# Changes to a nanobody against an Azospirillum protein

The target was a peptidoglycan binding-like domain-containing protein from Azospirillum.

Target sequence: MNRRLLPALTGAMLCGSLLLATPAFAACETDNLPDEMRLAFISGAQEALNEHGFNAGPVDGKMGSRTRTAIRSYQRAAKLPVDGCATQGLLDHLNFSQPKIYGPGKRR

Starting nanobody, numbered sequentially: QVQLVESGGGVVQPGRSLRLSCAASGFTLGDYSSGWYRQAPGKQRELVASINSGGGSTNYADSVKGRFTISRDNSKNTMYLQMNSLKPEDTAVYYCATIIYRRGYVKLYWGQGTQVTVSS

All structures and changes in binding were computed rather than measured.

## Trial 1: K107S

K107S shortened a CDR3 lysine that lay against target Q88. The variant was predicted to bind worse than the starting design and was dropped. Its placement was uncertain, but serine may have been too short to preserve that contact.

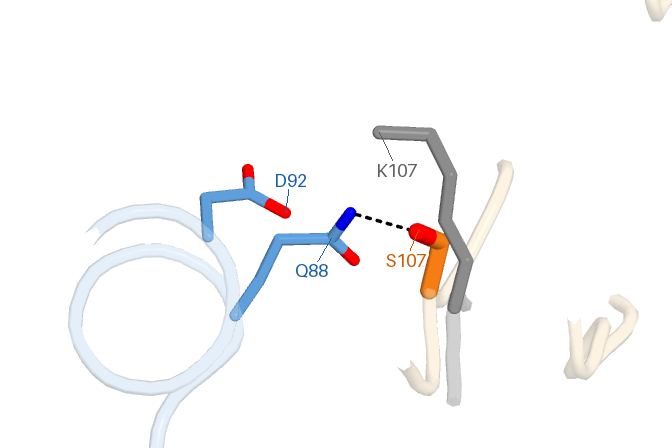
K107S beside target Q88 and D92, with the old side chain gray, the new one orange and target residues blue. These views use one predicted model apiece and draw its polar contacts as dashes; some don't hold up in repeat predictions, and the text doesn't count them.

## Trial 2: V106I

V106I enlarged a CDR3 valine that touched target A40, F41 and L91 and hydrogen-bonded through its backbone to Q88. Following this change, modelled binding was weaker than for the current lead, still the starting design. No reliable arrangement emerged; the hydrophobic patch perhaps lacked room for another carbon.

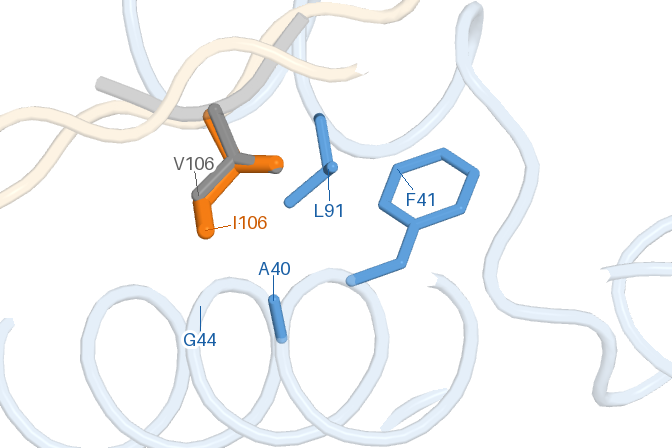
V106I with target A40, F41, G44 and L91.

## Trial 3: S33W/S34I

In CDR1, S33 rested on target E36 and M37, while S34 only grazed M37. S33W/S34I, placed in the current lead, shifted predicted binding unfavorably. Neither new side chain could be located reliably. Crowding was plausible, although neither change could be blamed individually.

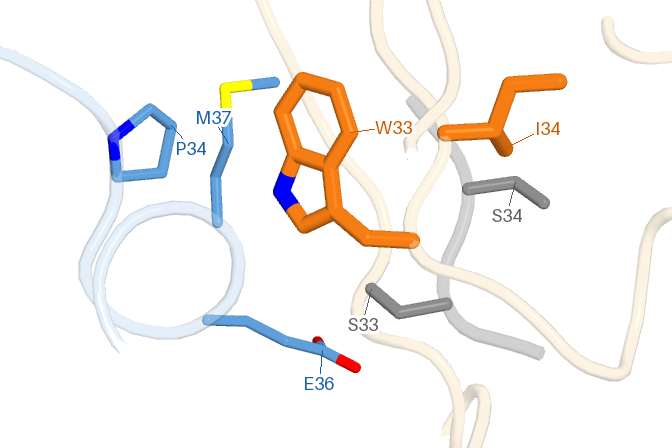
S33W/S34I with target P34, E36 and M37.

## Trial 4: K107L

K107L replaced the lysine beside target Q88 with a branched hydrophobic residue. Relative to the current lead, computed affinity was lowered. The binding geometry was unresolved, but hydrocarbon alone apparently could not substitute for lysine.

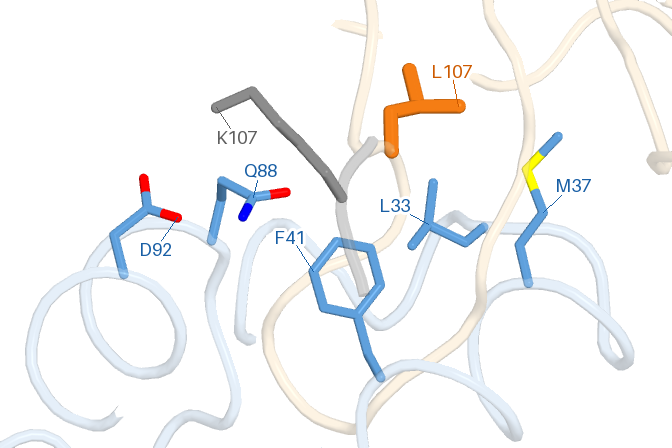
K107L overlaid on the earlier pose, with target L33, M37, F41, Q88 and D92.

## Trial 5: K107E

K107E reversed the charge of the same CDR3 residue next to target Q88. The variant was expected to bind worse and was discarded. Its contacts were uncertain. Repulsion from nearby target D92 was possible, though losing lysine's positive charge or reach would also explain the serine and leucine results.

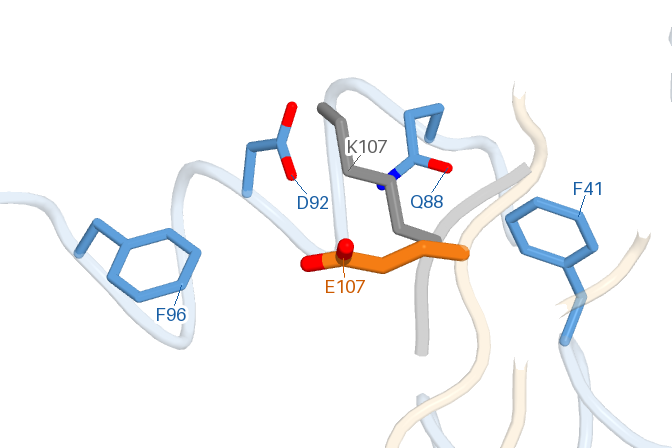
K107E overlaid on the earlier pose, with target F41, Q88, D92 and F96.

## Trial 6: I99W

I99W altered a CDR3 isoleucine nestled against target M37, A40 and F41. After this change, the target was predicted to be bound less well than by the current lead. The complex was poorly defined, possibly because the indole was too bulky for this helical surface.

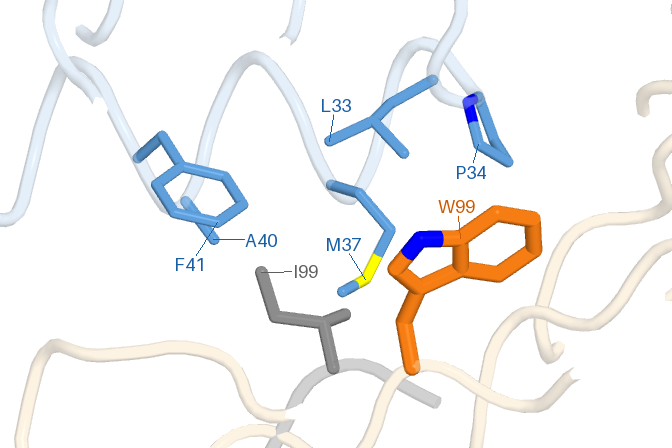
I99W with target L33, P34, M37, A40 and F41.

## Trial 7: I99Y

I99Y put a smaller aromatic residue where isoleucine met target M37, A40 and F41. In the current lead, it moved modelled binding in an unfavorable direction. New contacts could not be assigned, but both ring substitutions suggested a preference for a compact aliphatic side chain.

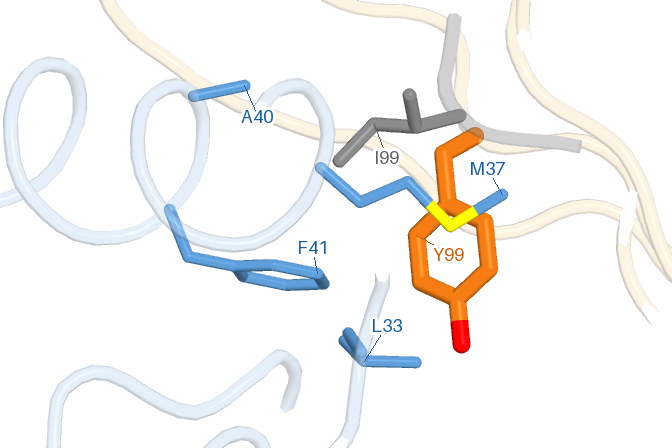
I99Y with target L33, M37, A40 and F41.

## Trial 8: S33A

S33A removed the hydroxyl from the CDR1 serine touching target E36 and M37. Predicted affinity was raised, and the variant became the current lead.

A33 kept both contacts. Elsewhere, binder framework residue Y37 gained a hydrogen bond to the backbone of target N32, and binder V106 reached target G44. A methyl group probably suited the methionine better than a partly buried hydroxyl, which is costly to strip of water.

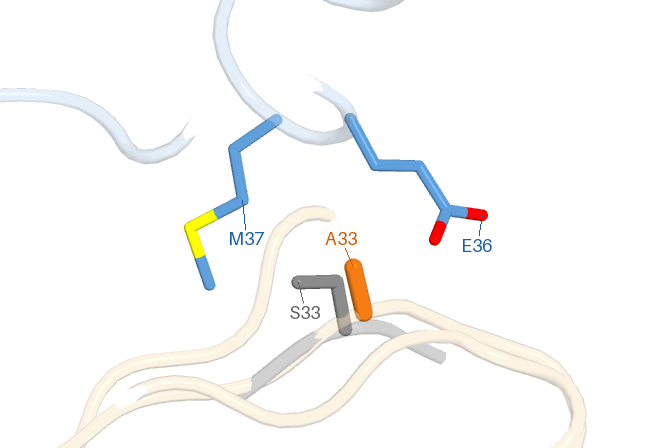
S33A with target E36 and M37.

## Trial 9: Y105T

Y105T removed a CDR3 aromatic ring that leaned on target F96. The variant was dropped, with far worse predicted binding than the S33A lead. It had no dependable placement; threonine likely could not reproduce the broad contact between two rings.

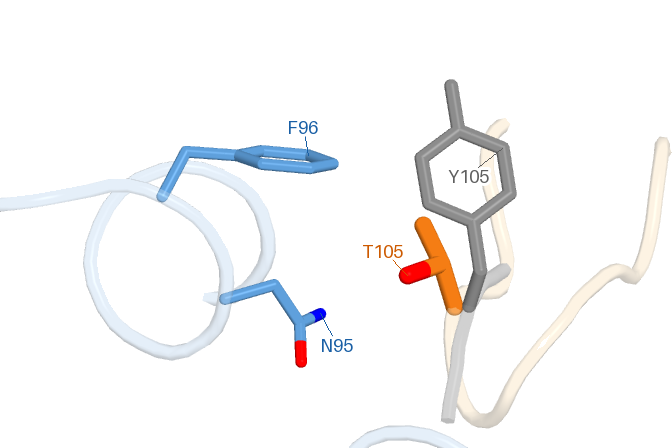
Y105T with target N95 and F96.

## Trial 10: K107N

K107N neutralized the lysine, which now both touched target Q88 and formed a salt bridge with D92. Following the change, computed binding fell below that of the current lead. The new contacts were unclear. As with the other replacements here, loss of a long, positive side chain was a reasonable explanation.

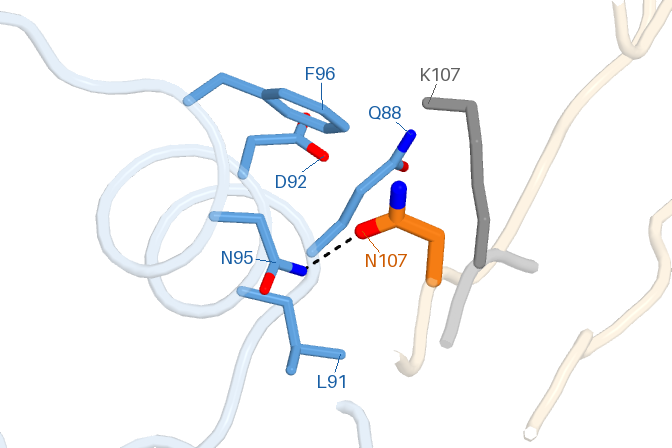
K107N with target Q88, L91, D92, N95 and F96.

## Trial 11: G55S/L108D

G55 in CDR2 had no consistent target partner, whereas L108 in CDR3 touched target L33 and made a backbone hydrogen bond to Q88. G55S/L108D, introduced into the current lead, shifted predicted binding very unfavorably. No trustworthy geometry resulted. Placing a carboxylate against a hydrophobic surface seemed the likelier cause, but the changes were not separated.

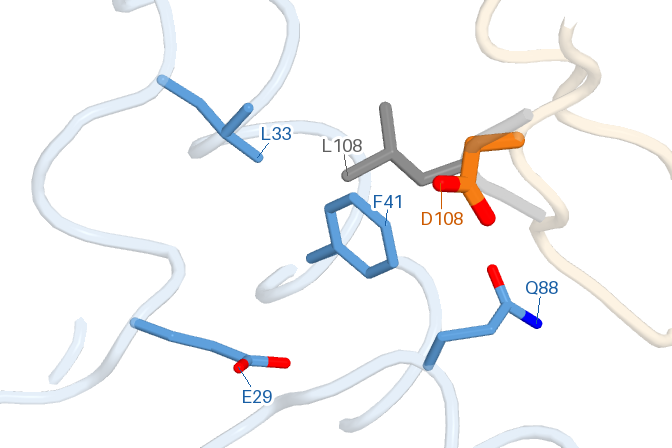
L108D with target E29, L33, F41 and Q88.

## Trial 12: Y105L/L108I

Y105L/L108I altered two CDR3 residues, the tyrosine on target F96 and the leucine on target L33. Relative to the current lead, expected affinity was greatly lowered. The nanobody's position was uncertain. Both replacements were hydrophobic, suggesting that shape mattered at one or both sites.

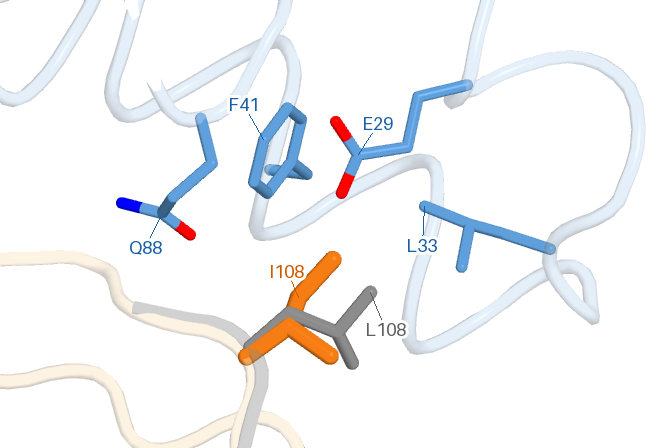
L108I, with the variant overlaid on the earlier pose, beside target E29, L33, F41 and Q88.

## Trial 13: N52Y/I99H

N52 in CDR2 made only glancing contact with target E36, while binder I99 sat on target M37, A40 and F41. The N52Y/I99H variant was modelled to bind worse and was set aside.

The nanobody adopted a different orientation: its Y52 met target F96, and its H99 touched target L91 and F96 and hydrogen-bonded to D92. Losing the aliphatic residue at 99 may have destabilized the original arrangement, although N52Y could also have contributed.

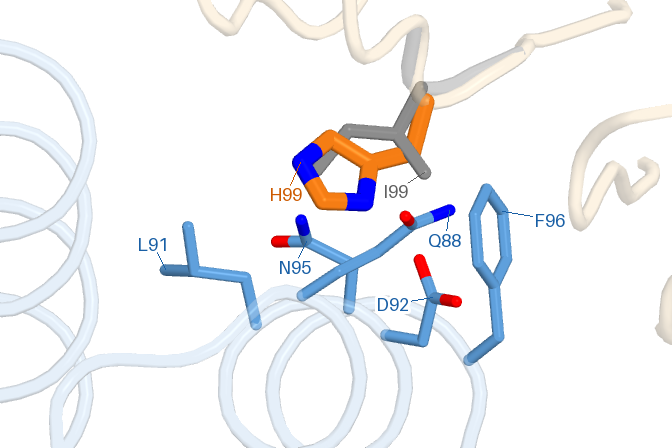
I99H with target Q88, L91, D92, N95 and F96, the old binder overlaid on the new pose.

## Trial 14: T98Q/I100L

In CDR3, T98 just brushed target M37, and I100 had no persistent target contact. Following T98Q/I100L, the target was predicted to be bound better than by the current lead, and both changes were carried forward alongside S33A.

Neither new residue engaged the target steadily. Binder Y105 gained contact with target D92 and binder L108 with target F41, while binder V106 lost target G44. The pair may have adjusted the loop's shape, but its own contacts did not explain the gain.

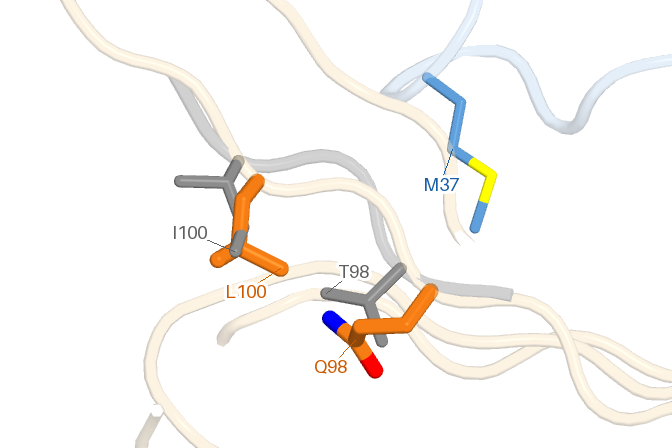
T98Q/I100L with target M37.

## Trial 15: Y105G

Y105G deleted a side chain that now lay against target D92, N95 and F96, with Y105 also hydrogen-bonding to D92. Placed in the current lead, it made computed binding far less favorable. No well-defined complex formed in the model. Loss of the ring, common to every replacement here, was the likely cause, perhaps compounded by glycine's flexibility.

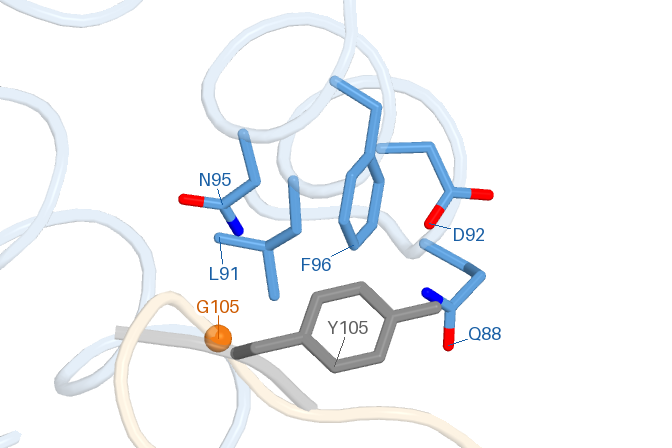
Y105G with target Q88, L91, D92, N95 and F96.

## Trial 16: G104A

G104A added a methyl group to a CDR3 glycine whose backbone hydrogen-bonded to target N95. Relative to the current lead, predicted affinity was greatly raised, and the change was kept.

A104 preserved that bond and gained contacts with target E47 and A48, although binder Y105 lost its packing and hydrogen bond with target D92. The methyl probably filled a small space against the helix and may also have stiffened the loop, reducing the entropic cost of binding.

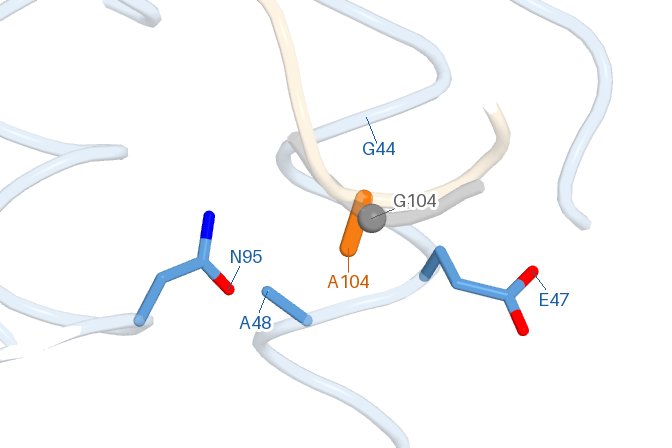
G104A with target G44, E47, A48 and N95.

## Trial 17: V106H

V106H placed a polar ring where valine contacted target A40, F41 and L91. The variant was predicted to bind far worse than the current lead and was rejected. Its contacts could not be established. Together with V106I, this suggested a tight hydrophobic site sized for valine.

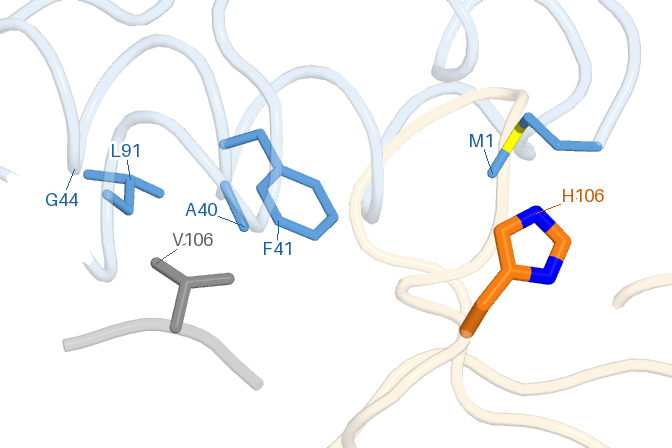
V106H overlaid on the earlier pose, with target M1, A40, F41, G44 and L91.

## Trial 18: L108I

L108I moved the branch point of the CDR3 leucine that touched target L33 and F41 and bonded through its backbone to Q88. Following this change alone, modelled binding was far weaker than for the current lead. The placement was unreliable, but branching nearer the backbone may have disturbed the packing or the hydrogen bond.

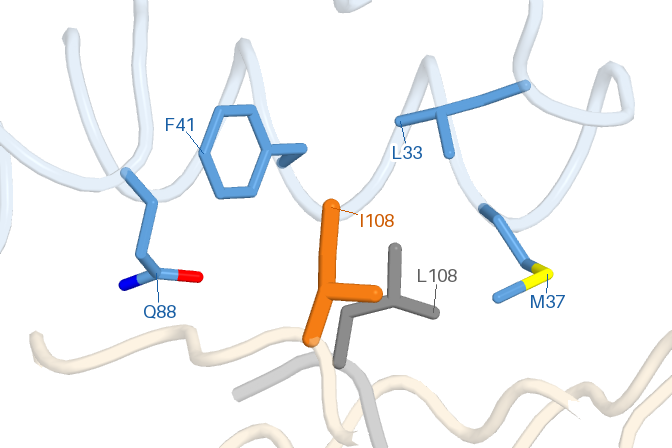
L108I with target L33, M37, F41 and Q88.

## Final design: S33A/T98Q/I100L/G104A

The best design emerged from trial 16, with a confidently modelled interface and far better predicted binding than the start.

Final sequence: QVQLVESGGGVVQPGRSLRLSCAASGFTLGDYASGWYRQAPGKQRELVASINSGGGSTNYADSVKGRFTISRDNSKNTMYLQMNSLKPEDTAVYYCAQILYRRAYVKLYWGQGTQVTVSS

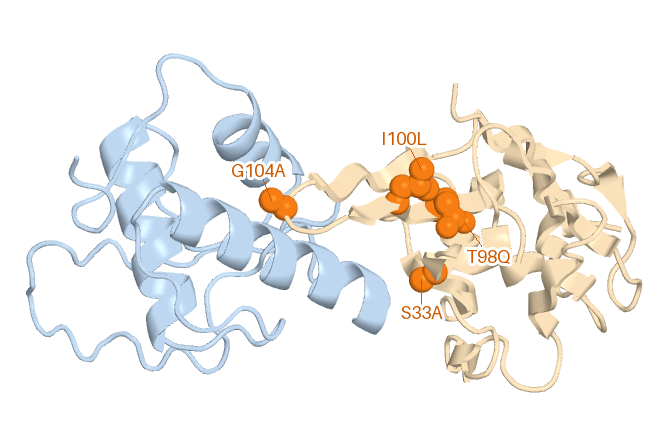
The final complex, with the target pale blue, the binder pale orange and side chains differing from the start as orange spheres.

## What the predictions favored

The predictions favored a closely fitted, largely hydrophobic CDR3: aliphatic I99 on target M37 and F41, aromatic Y105 on target N95 and F96, compact V106 on target A40, F41 and L91, and L108 on target L33 and F41. Backbone hydrogen bonds linked binder A104 to target N95, and binder V106 and L108 to target Q88. Binder S53 and Y101 also hydrogen-bonded to target E36, and binder R103 formed a salt bridge with target E47, although these positions were never varied.

Alanine was favored at binder positions 33 and especially 104, and Q98 and L100 were favored as a pair. Lysine remained preferred at 107, despite not being among the final contacts. The changes to avoid in the binder were rings at 99, larger residues at 106, loss of the ring at 105, and replacement of L108, even by its isomer isoleucine.